# Substitutions in a nanobody against a YueH-like protein

The starting design was a 125-residue nanobody, modeled against a YueH-like protein from Salinicoccus. Every structure and every effect on binding described here came from computation, not experiment.

Target sequence: MQQTKIDIGGATAPAYIYDNDKETYIISIPYINFSLELSQALPREDAEDEIIAHLFHMMDEDECAEIAGTLMDAADKQ

Starting nanobody: QVQLQESGGGLVQPGGSLRLSCAASGFISYIIAMGWFRQAPGKEREFVAASNLKYGSTNYADSVKGRFTISTDNAKNTVYLQMNSLNSGDTAVYYCAALQRIRTASGYIPVYAYWGQGTQVTVSS

The predicted pose of the binder on its target:
Amino acid sequence: MQQTKIDIGGATAPAYIYDNDKETYIISIPYINFSLELSQALPREDAEDEIIAHLFHMMDEDECAEIAGTLMDAADKQ
Amino acid sequence: QVQLQESGGGLVQPGGSLRLSCAASGFISYIIAMGWFRQAPGKEREFVAASNLKYGSTNYADSVKGRFTISTDNAKNTVYLQMNSLNSGDTAVYYCAALQRIRTASGYIPVYAYWGQGTQVTVSS
């Protein structure tokens, strides 16, 4: 499991990326009650787009893109 | 520059159904997702549903799960919202939204959000 920090509205929050049997990532951001399961078979850009699509209802598109990049950087380090 | 055109709003009785459509036109490069938000008088805009256009994954607000179904026609860059079992709490202006990546000359790939003008849905007896 990887932990990283993300910026949400000027505040730092922890995010967690769990490797589920090398088949999926489980992403959790408890501060905003966010959880998402992503296939590890997705190309990185597609994984970022899925994260962006799921975050957009709670923050603007620039924040979504930045967070998605940070989460996938942490995922790739596993 | 993307323009979003909503249609299908109207007046319906409780328990009734409506189907909303939203078509994207203009400069279309790579649409990540399309979806629906709504705003009732005196309330903040709230999320309804969204779909990732490439993989078709969907996300719904808890208040509409089981009653609303989002679907897409990728060839037409169009999203639909089938709304069933409507009640007075569903009365709102429904807005289409889209997210698009556009590659710039520098190779930077920003994400842009686009919003429609809205279509009124009114549920009344």
């Amino acid at each position: 499991m990887q932990q990283t920090k993300i910026d949400i509205g000027g505040a730092t929050a922890p995010a967690y990326i769990y490797d589920n049997d090398k088949e999926t990532y489980i992403i959790s951001i408890p501060y905003i009650n966010f959880s998402l399961e992503l296939s590890q078979a997705l190309p990185r850009e597609d994984a970022e787009d899925e994260i962006i699509a799921h975050l957009f209802h709670m923050m603007d598109e620039d924040e979504c893109a930045e967070i998605a990049g940070t989460l996938m950087d942490a995922a790739d380090k596993q | 520059q993307v323009q979003l055109q909503e249609s299908g709003g109207g007046l319906v009785q409780p328990g009734g159904s409506l189907r909303l459509s939203c078509a994207a036109s203009g400069f279309i490069s790579y649409i990540i997702a399309m979806g629906w938000f709504r705003q009732a008088p005196g309330k903040e805009r709230e999320f309804v549903a969204a779909s990732n256009l490439k993989y078709g994954s969907t996300n719904y607000a808890d208040s509409v799960k089981g009653r609303f179904t989002i679907s897409t026609d990728n060839a037409k860059n169009t999203v639909y919202l089938q709304m069933n079992s409507l009640n007075s709490g569903d009365t709102a202006v429904y807005y289409c939204a889209a997210l698009q990546r556009i590659r710039t000359a520098s190779g930077y790939i920003p994400v842009y959000a686009y919003w429609g003008q809205g279509t009124q849905v009114t549920v009344s007896s």

Numbering runs sequentially along each chain, without an antibody scheme. The nanobody lay across a mostly helical, acidic surface. In CDR1, Y30 and I32 met target D49, while CDR2 reached target L42, D46, E50 and H54. In CDR3, R101 formed salt bridges with target E45 and D49, and A113 met target E61. Binder F37, F47, L99, A113 and W115 gathered around target F56 and H57.

Each mutant was built on and compared with the reference, the best design up to that point.

## 1. L99->H

The L99->H mutant's predicted affinity fell far below that of the starting design. The leucine had rested against target F56, and with histidine no reliable pose emerged. A polar ring may be poorly suited to this hydrophobic contact.

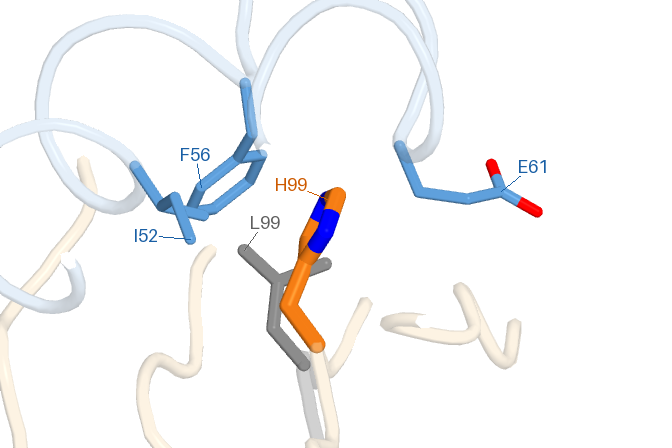
L99->H near target I52, F56 and E61, with the old side chain gray, the new one orange and target residues blue. Dashes in these pictures mark polar contacts in a single prediction; the discussion ignores those that don't recur across predictions.

## 2. I32->F and I109->V

The mutant carrying I32->F and I109->V was computed to bind better and became the reference. F32 kept the isoleucine's contact with target D49 and added target I52, while position 109 only grazed target E45 either way. Hydrogen bonds from binder Y30 to target D49 and from the A113 backbone to target E61 were lost. The added packing was a plausible cause, but this pair could not assign credit.

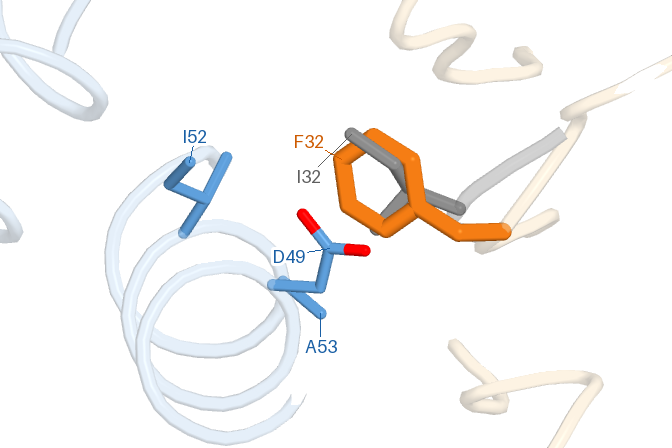
I32->F beside target D49, I52 and A53.

## 3. F32->N

F32->N was predicted to weaken the interaction greatly. The ring had lain against target D49 and I52, whereas asparagine gave no dependable pose. A small polar amide probably could not replace that nonpolar surface.

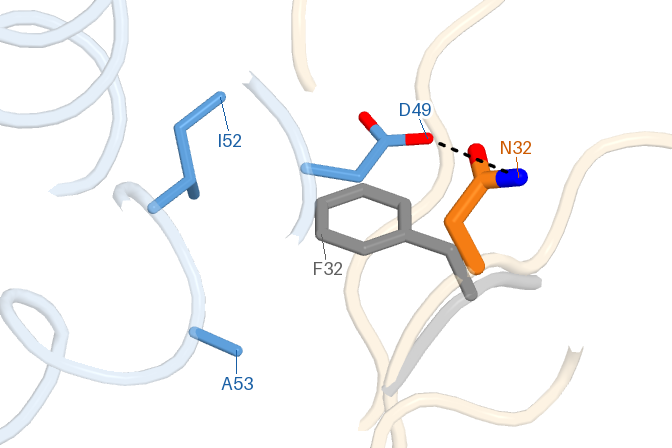
F32->N with target D49, I52 and A53.

## 4. F32->Y

Introducing F32->Y was expected to make binding much weaker. Only a hydroxyl was added to the ring that met target D49 and I52, yet the complex could not be modeled with confidence. There may have been no room or partner for it.

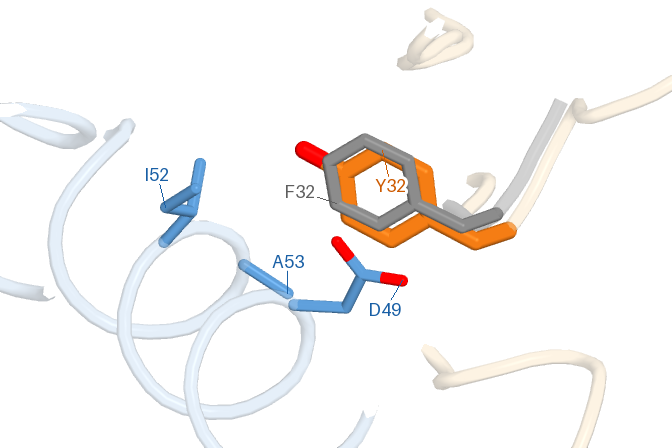
F32->Y near target D49, I52 and A53.

## 5. P110->K

In the model, P110->K appeared to enhance binding, and it was carried forward. Neither residue touched the target consistently, so contacts did not explain the gain. Positive charge near an acidic surface, or a freer CDR3 backbone, might have helped.

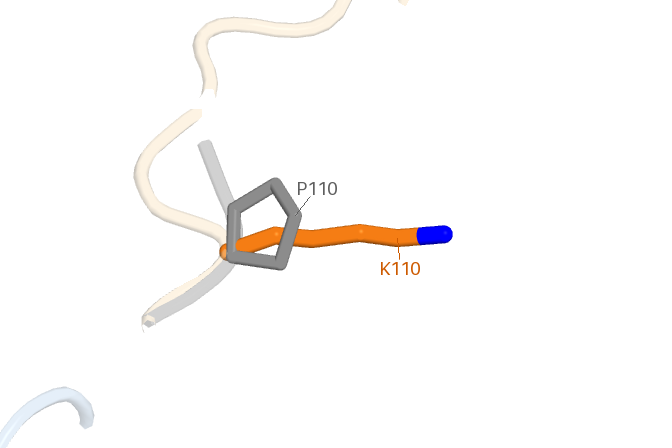
P110->K, with no target residue close enough to draw.

## 6. N59->D

The N59->D mutant's predicted affinity stayed about level, and the reference was kept. Aspartate leaned on target H54 just as the similarly shaped asparagine had, and its charge seemed to matter little.

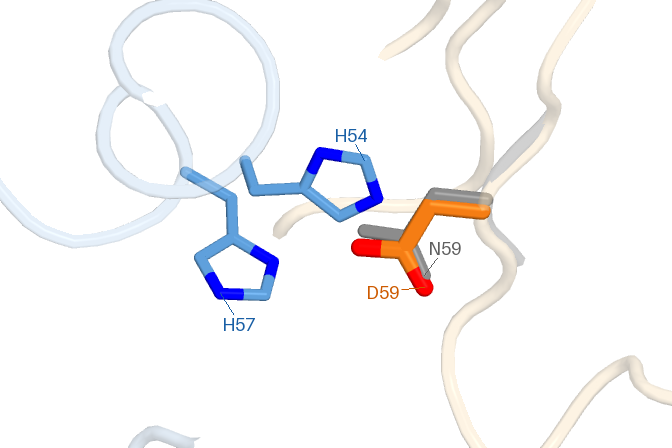
N59->D beside target H54 and H57.

## 7. Y112->R

The Y112->R mutant was judged a better binder in the calculation and became the reference. Tyrosine had made no lasting contact, and arginine only brushed target E61, but binder V109 now settled against target E48 and A65. The benefit may have come from charge complementarity or a repositioned loop.

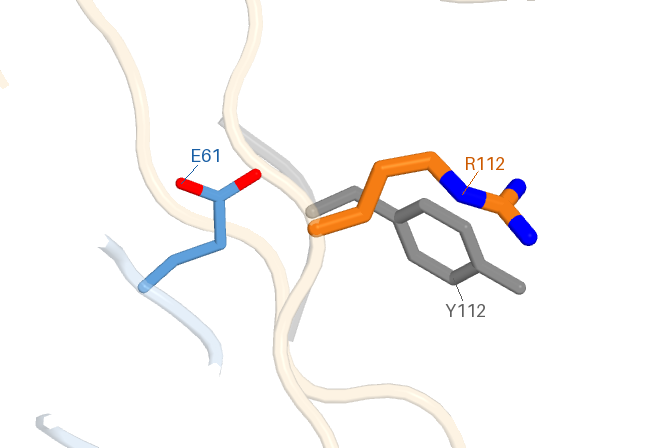
Y112->R near target E61.

## 8. S57->D

S57->D left the predicted interaction essentially unchanged and was not retained. It replaced a hydrogen bond to target E50 with a negative charge close to that same carboxylate. The contacts did not explain why this cost so little.

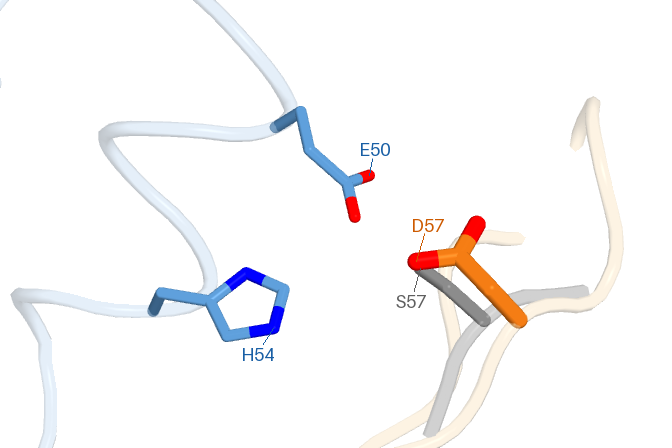
S57->D with target E50 and H54.

## 9. S57->Q

With S57->Q, binding was expected to be no different, so serine stayed. Glutamine scarcely reached target E50, and binder N59 exchanged its packing on target H54 for a hydrogen bond to target H57. The serine's hydrogen bond looked dispensable.

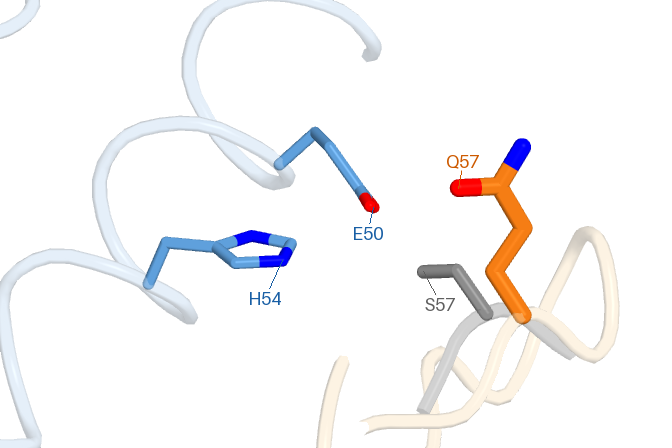
S57->Q beside target E50 and H54.

## 10. F32->H

Modeling F32->H suggested severely impaired binding. No trustworthy pose remained to compare with phenylalanine's packing on target D49 and I52. Aromaticity alone was apparently insufficient when the ring was smaller and polar.

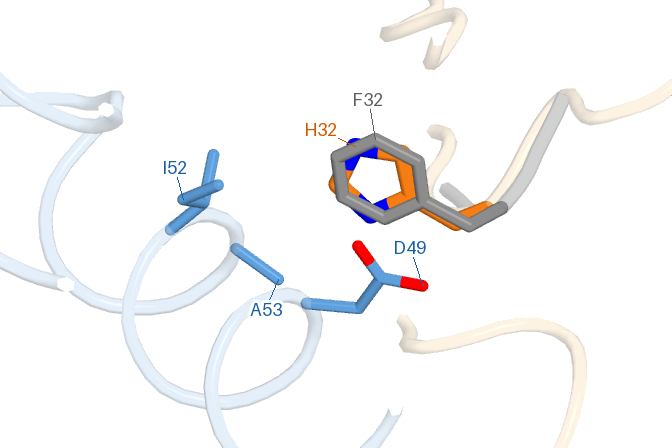
F32->H near target D49, I52 and A53.

## 11. N59->E

The N59->E mutant's computed affinity roughly matched the reference, which stood. Where asparagine had simply rested on target H54, the longer glutamate hydrogen-bonded to both H54 and H57 and packed against the latter. The new bonds may merely have repaid the cost of desolvating a carboxylate.

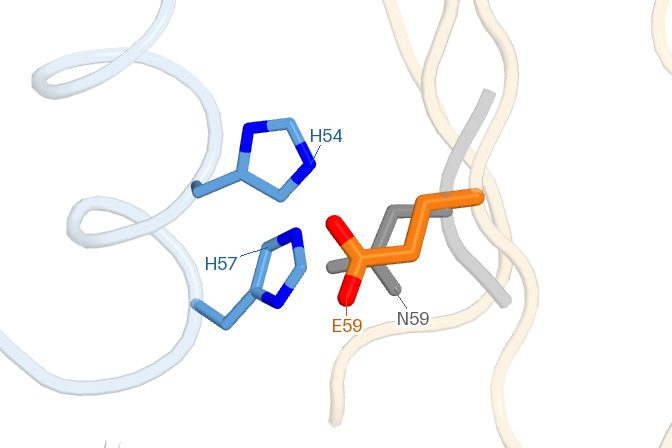
N59->E with target H54 and H57.

## 12. Y55->L

The Y55->L mutant was predicted to bind better and took over as the reference. Tyrosine had touched target L42 and D46, hydrogen-bonding to D46. Leucine gave up D46, kept L42 and picked up target E50. A compact aliphatic group probably fitted better between L42 and the E50 side chain.

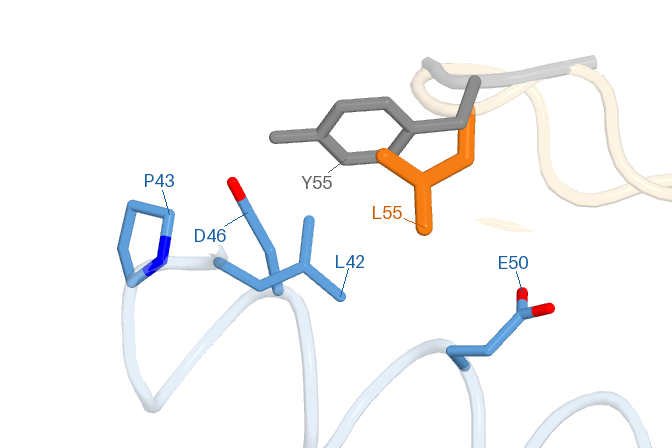
Y55->L among target L42, P43, D46 and E50.

## 13. F32->I

Restoring isoleucine with F32->I weakened the modeled interaction. Both residues contacted target D49 and I52, so the broad ring presumably covered them better. Since V109 remained, this supported a contribution from F32 to the gain in mutant 2.

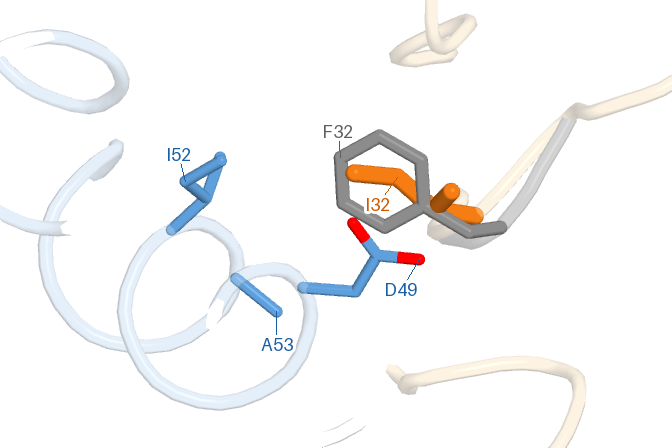
F32->I beside target D49, I52 and A53.

## 14. N59->L and L99->F

Combining N59->L and L99->F was expected to weaken binding. L59 added target H57 to its H54 contact, F99 added target E61 to F56, and binder A50 reached F56. However, binder F37 lost target H57, and V109 lost target E48 and A65. The interface may have shifted, though neither substitution could be blamed alone.

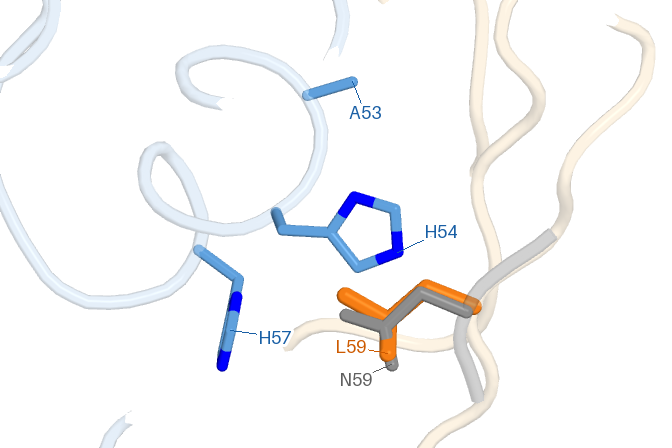
N59->L near target A53, H54 and H57.

## 15. R101->K

R101->K appeared to impair binding in the model. By now the arginine packed on target E45, hydrogen-bonded to its backbone and formed salt bridges with target E48 and D49. Lysine paired with E45 and D49 and rested on D49, but lost the backbone bond and E48. Binder V109 also left target E48 and A65. A single ammonium group probably could not reproduce the guanidinium's spread of bonds.

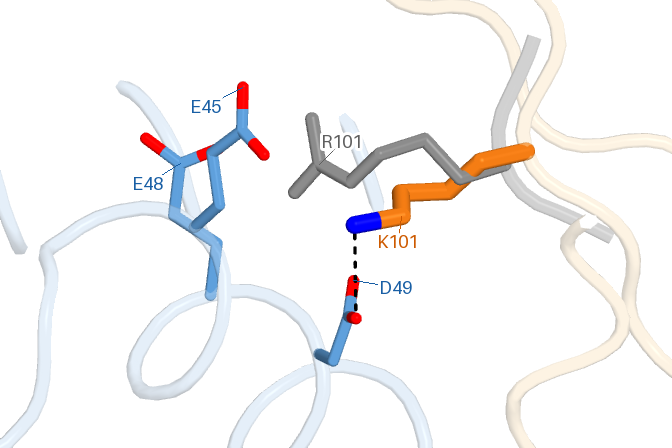
R101->K among target E45, E48 and D49.

## 16. F32->L and N52->G

With F32->L and N52->G together, predicted affinity dropped below the reference. Leucine still met target D49 and I52. Glycine lost the asparagine's hydrogen bond to target E50 and just grazed target A53, which binder A33 now contacted. Either the missing ring or the missing bond could have been responsible.

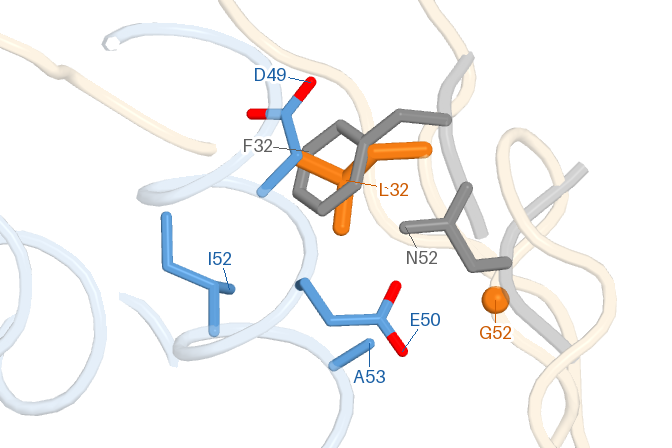
F32->L and N52->G with target D49, E50, I52 and A53.

## 17. F32->Y

F32->Y, evaluated again on the current reference, was computed to bind far worse. This time a pose emerged, with tyrosine on target D49 and I52 like phenylalanine. But binder V109 lost target E48 and A65, and A113 lost target E61, suggesting that accommodating the hydroxyl disturbed CDR3.

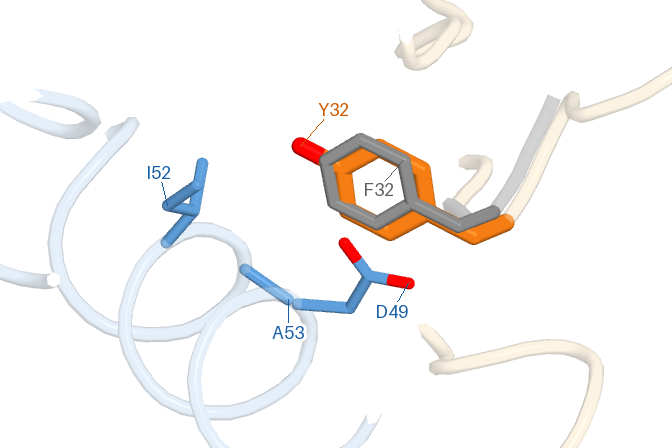
F32->Y beside target D49, I52 and A53.

## 18. R101->Y

R101->Y greatly weakened the predicted interaction. Tyrosine packed on and hydrogen-bonded to target D49, but arginine's salt bridges and its hold on target E45 vanished. Binder R103 lost its salt bridge to E45, and V109 left target E48 and A65, although A113 regained its backbone bond to target E61. A neutral ring seemed a poor match for clustered carboxylates.

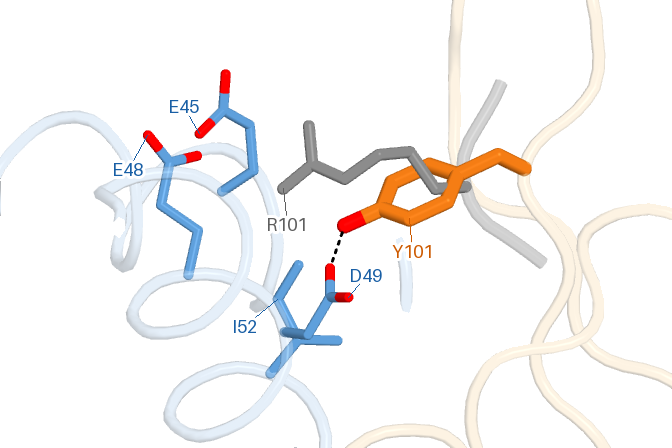
R101->Y near target E45, E48, D49 and I52.

## 19. F32->A

Truncating the ring with F32->A was expected to make binding much weaker. Alanine kept target D49 but could not reach I52. Binder A33 gained target A53, while A113 lost target F56. A methyl group probably left too much of this patch uncovered.

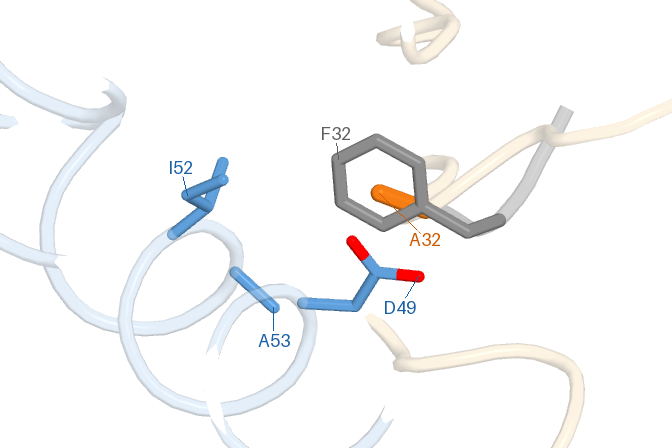
F32->A with target D49, I52 and A53.

## What the target wants from a binder

The best design was mutant 12, carrying I32->F, Y55->L, I109->V, P110->K and Y112->R. It was predicted to bind far better than the start, with a confidently modeled interface.

Final sequence: QVQLQESGGGLVQPGGSLRLSCAASGFISYIFAMGWFRQAPGKEREFVAASNLKLGSTNYADSVKGRFTISTDNAKNTVYLQMNSLNSGDTAVYYCAALQRIRTASGYVKVRAYWGQGTQVTVSS

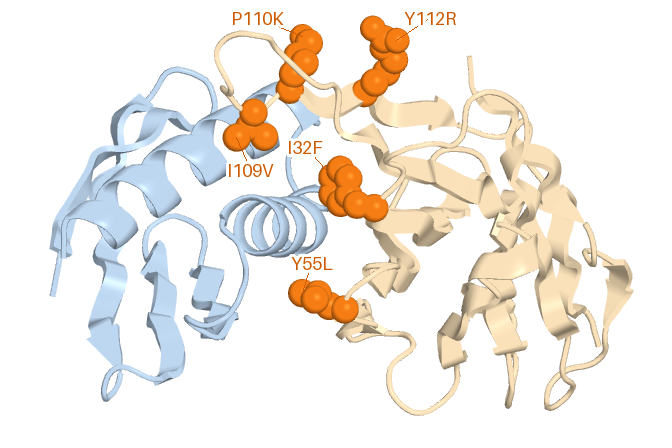
The final complex, with the target pale blue, the binder pale orange and side chains that differ from the start as orange spheres.

The predictions favored nonpolar packing combined with basic residues facing the target's acids. Binder position 32, against target D49 and I52, wanted phenylalanine: isoleucine was worse, and alanine, asparagine, histidine and tyrosine were far worse. Position 101 wanted arginine for target E45, E48 and D49, with lysine falling short and tyrosine much more so. Leucine was preferred to tyrosine at 55, beside target L42 and E50, and to histidine at 99, against target F56. Binder F37, F47, A113 and W115 completed the packing around target F56 and H57, but were never varied.

Basic residues were also favored at 110 and 112. In the final model, binder K110 formed a salt bridge with target D62, alongside those from K54 to target D46 and R103 to target E45, while V109 and V111 lay against target A65. Positions 57 and 59 accepted the polar and acidic substitutions tried without gain. Above all, the predictions argued against shrinking the side chain at 32, adding polarity at 32 or 99, or removing the guanidinium at 101.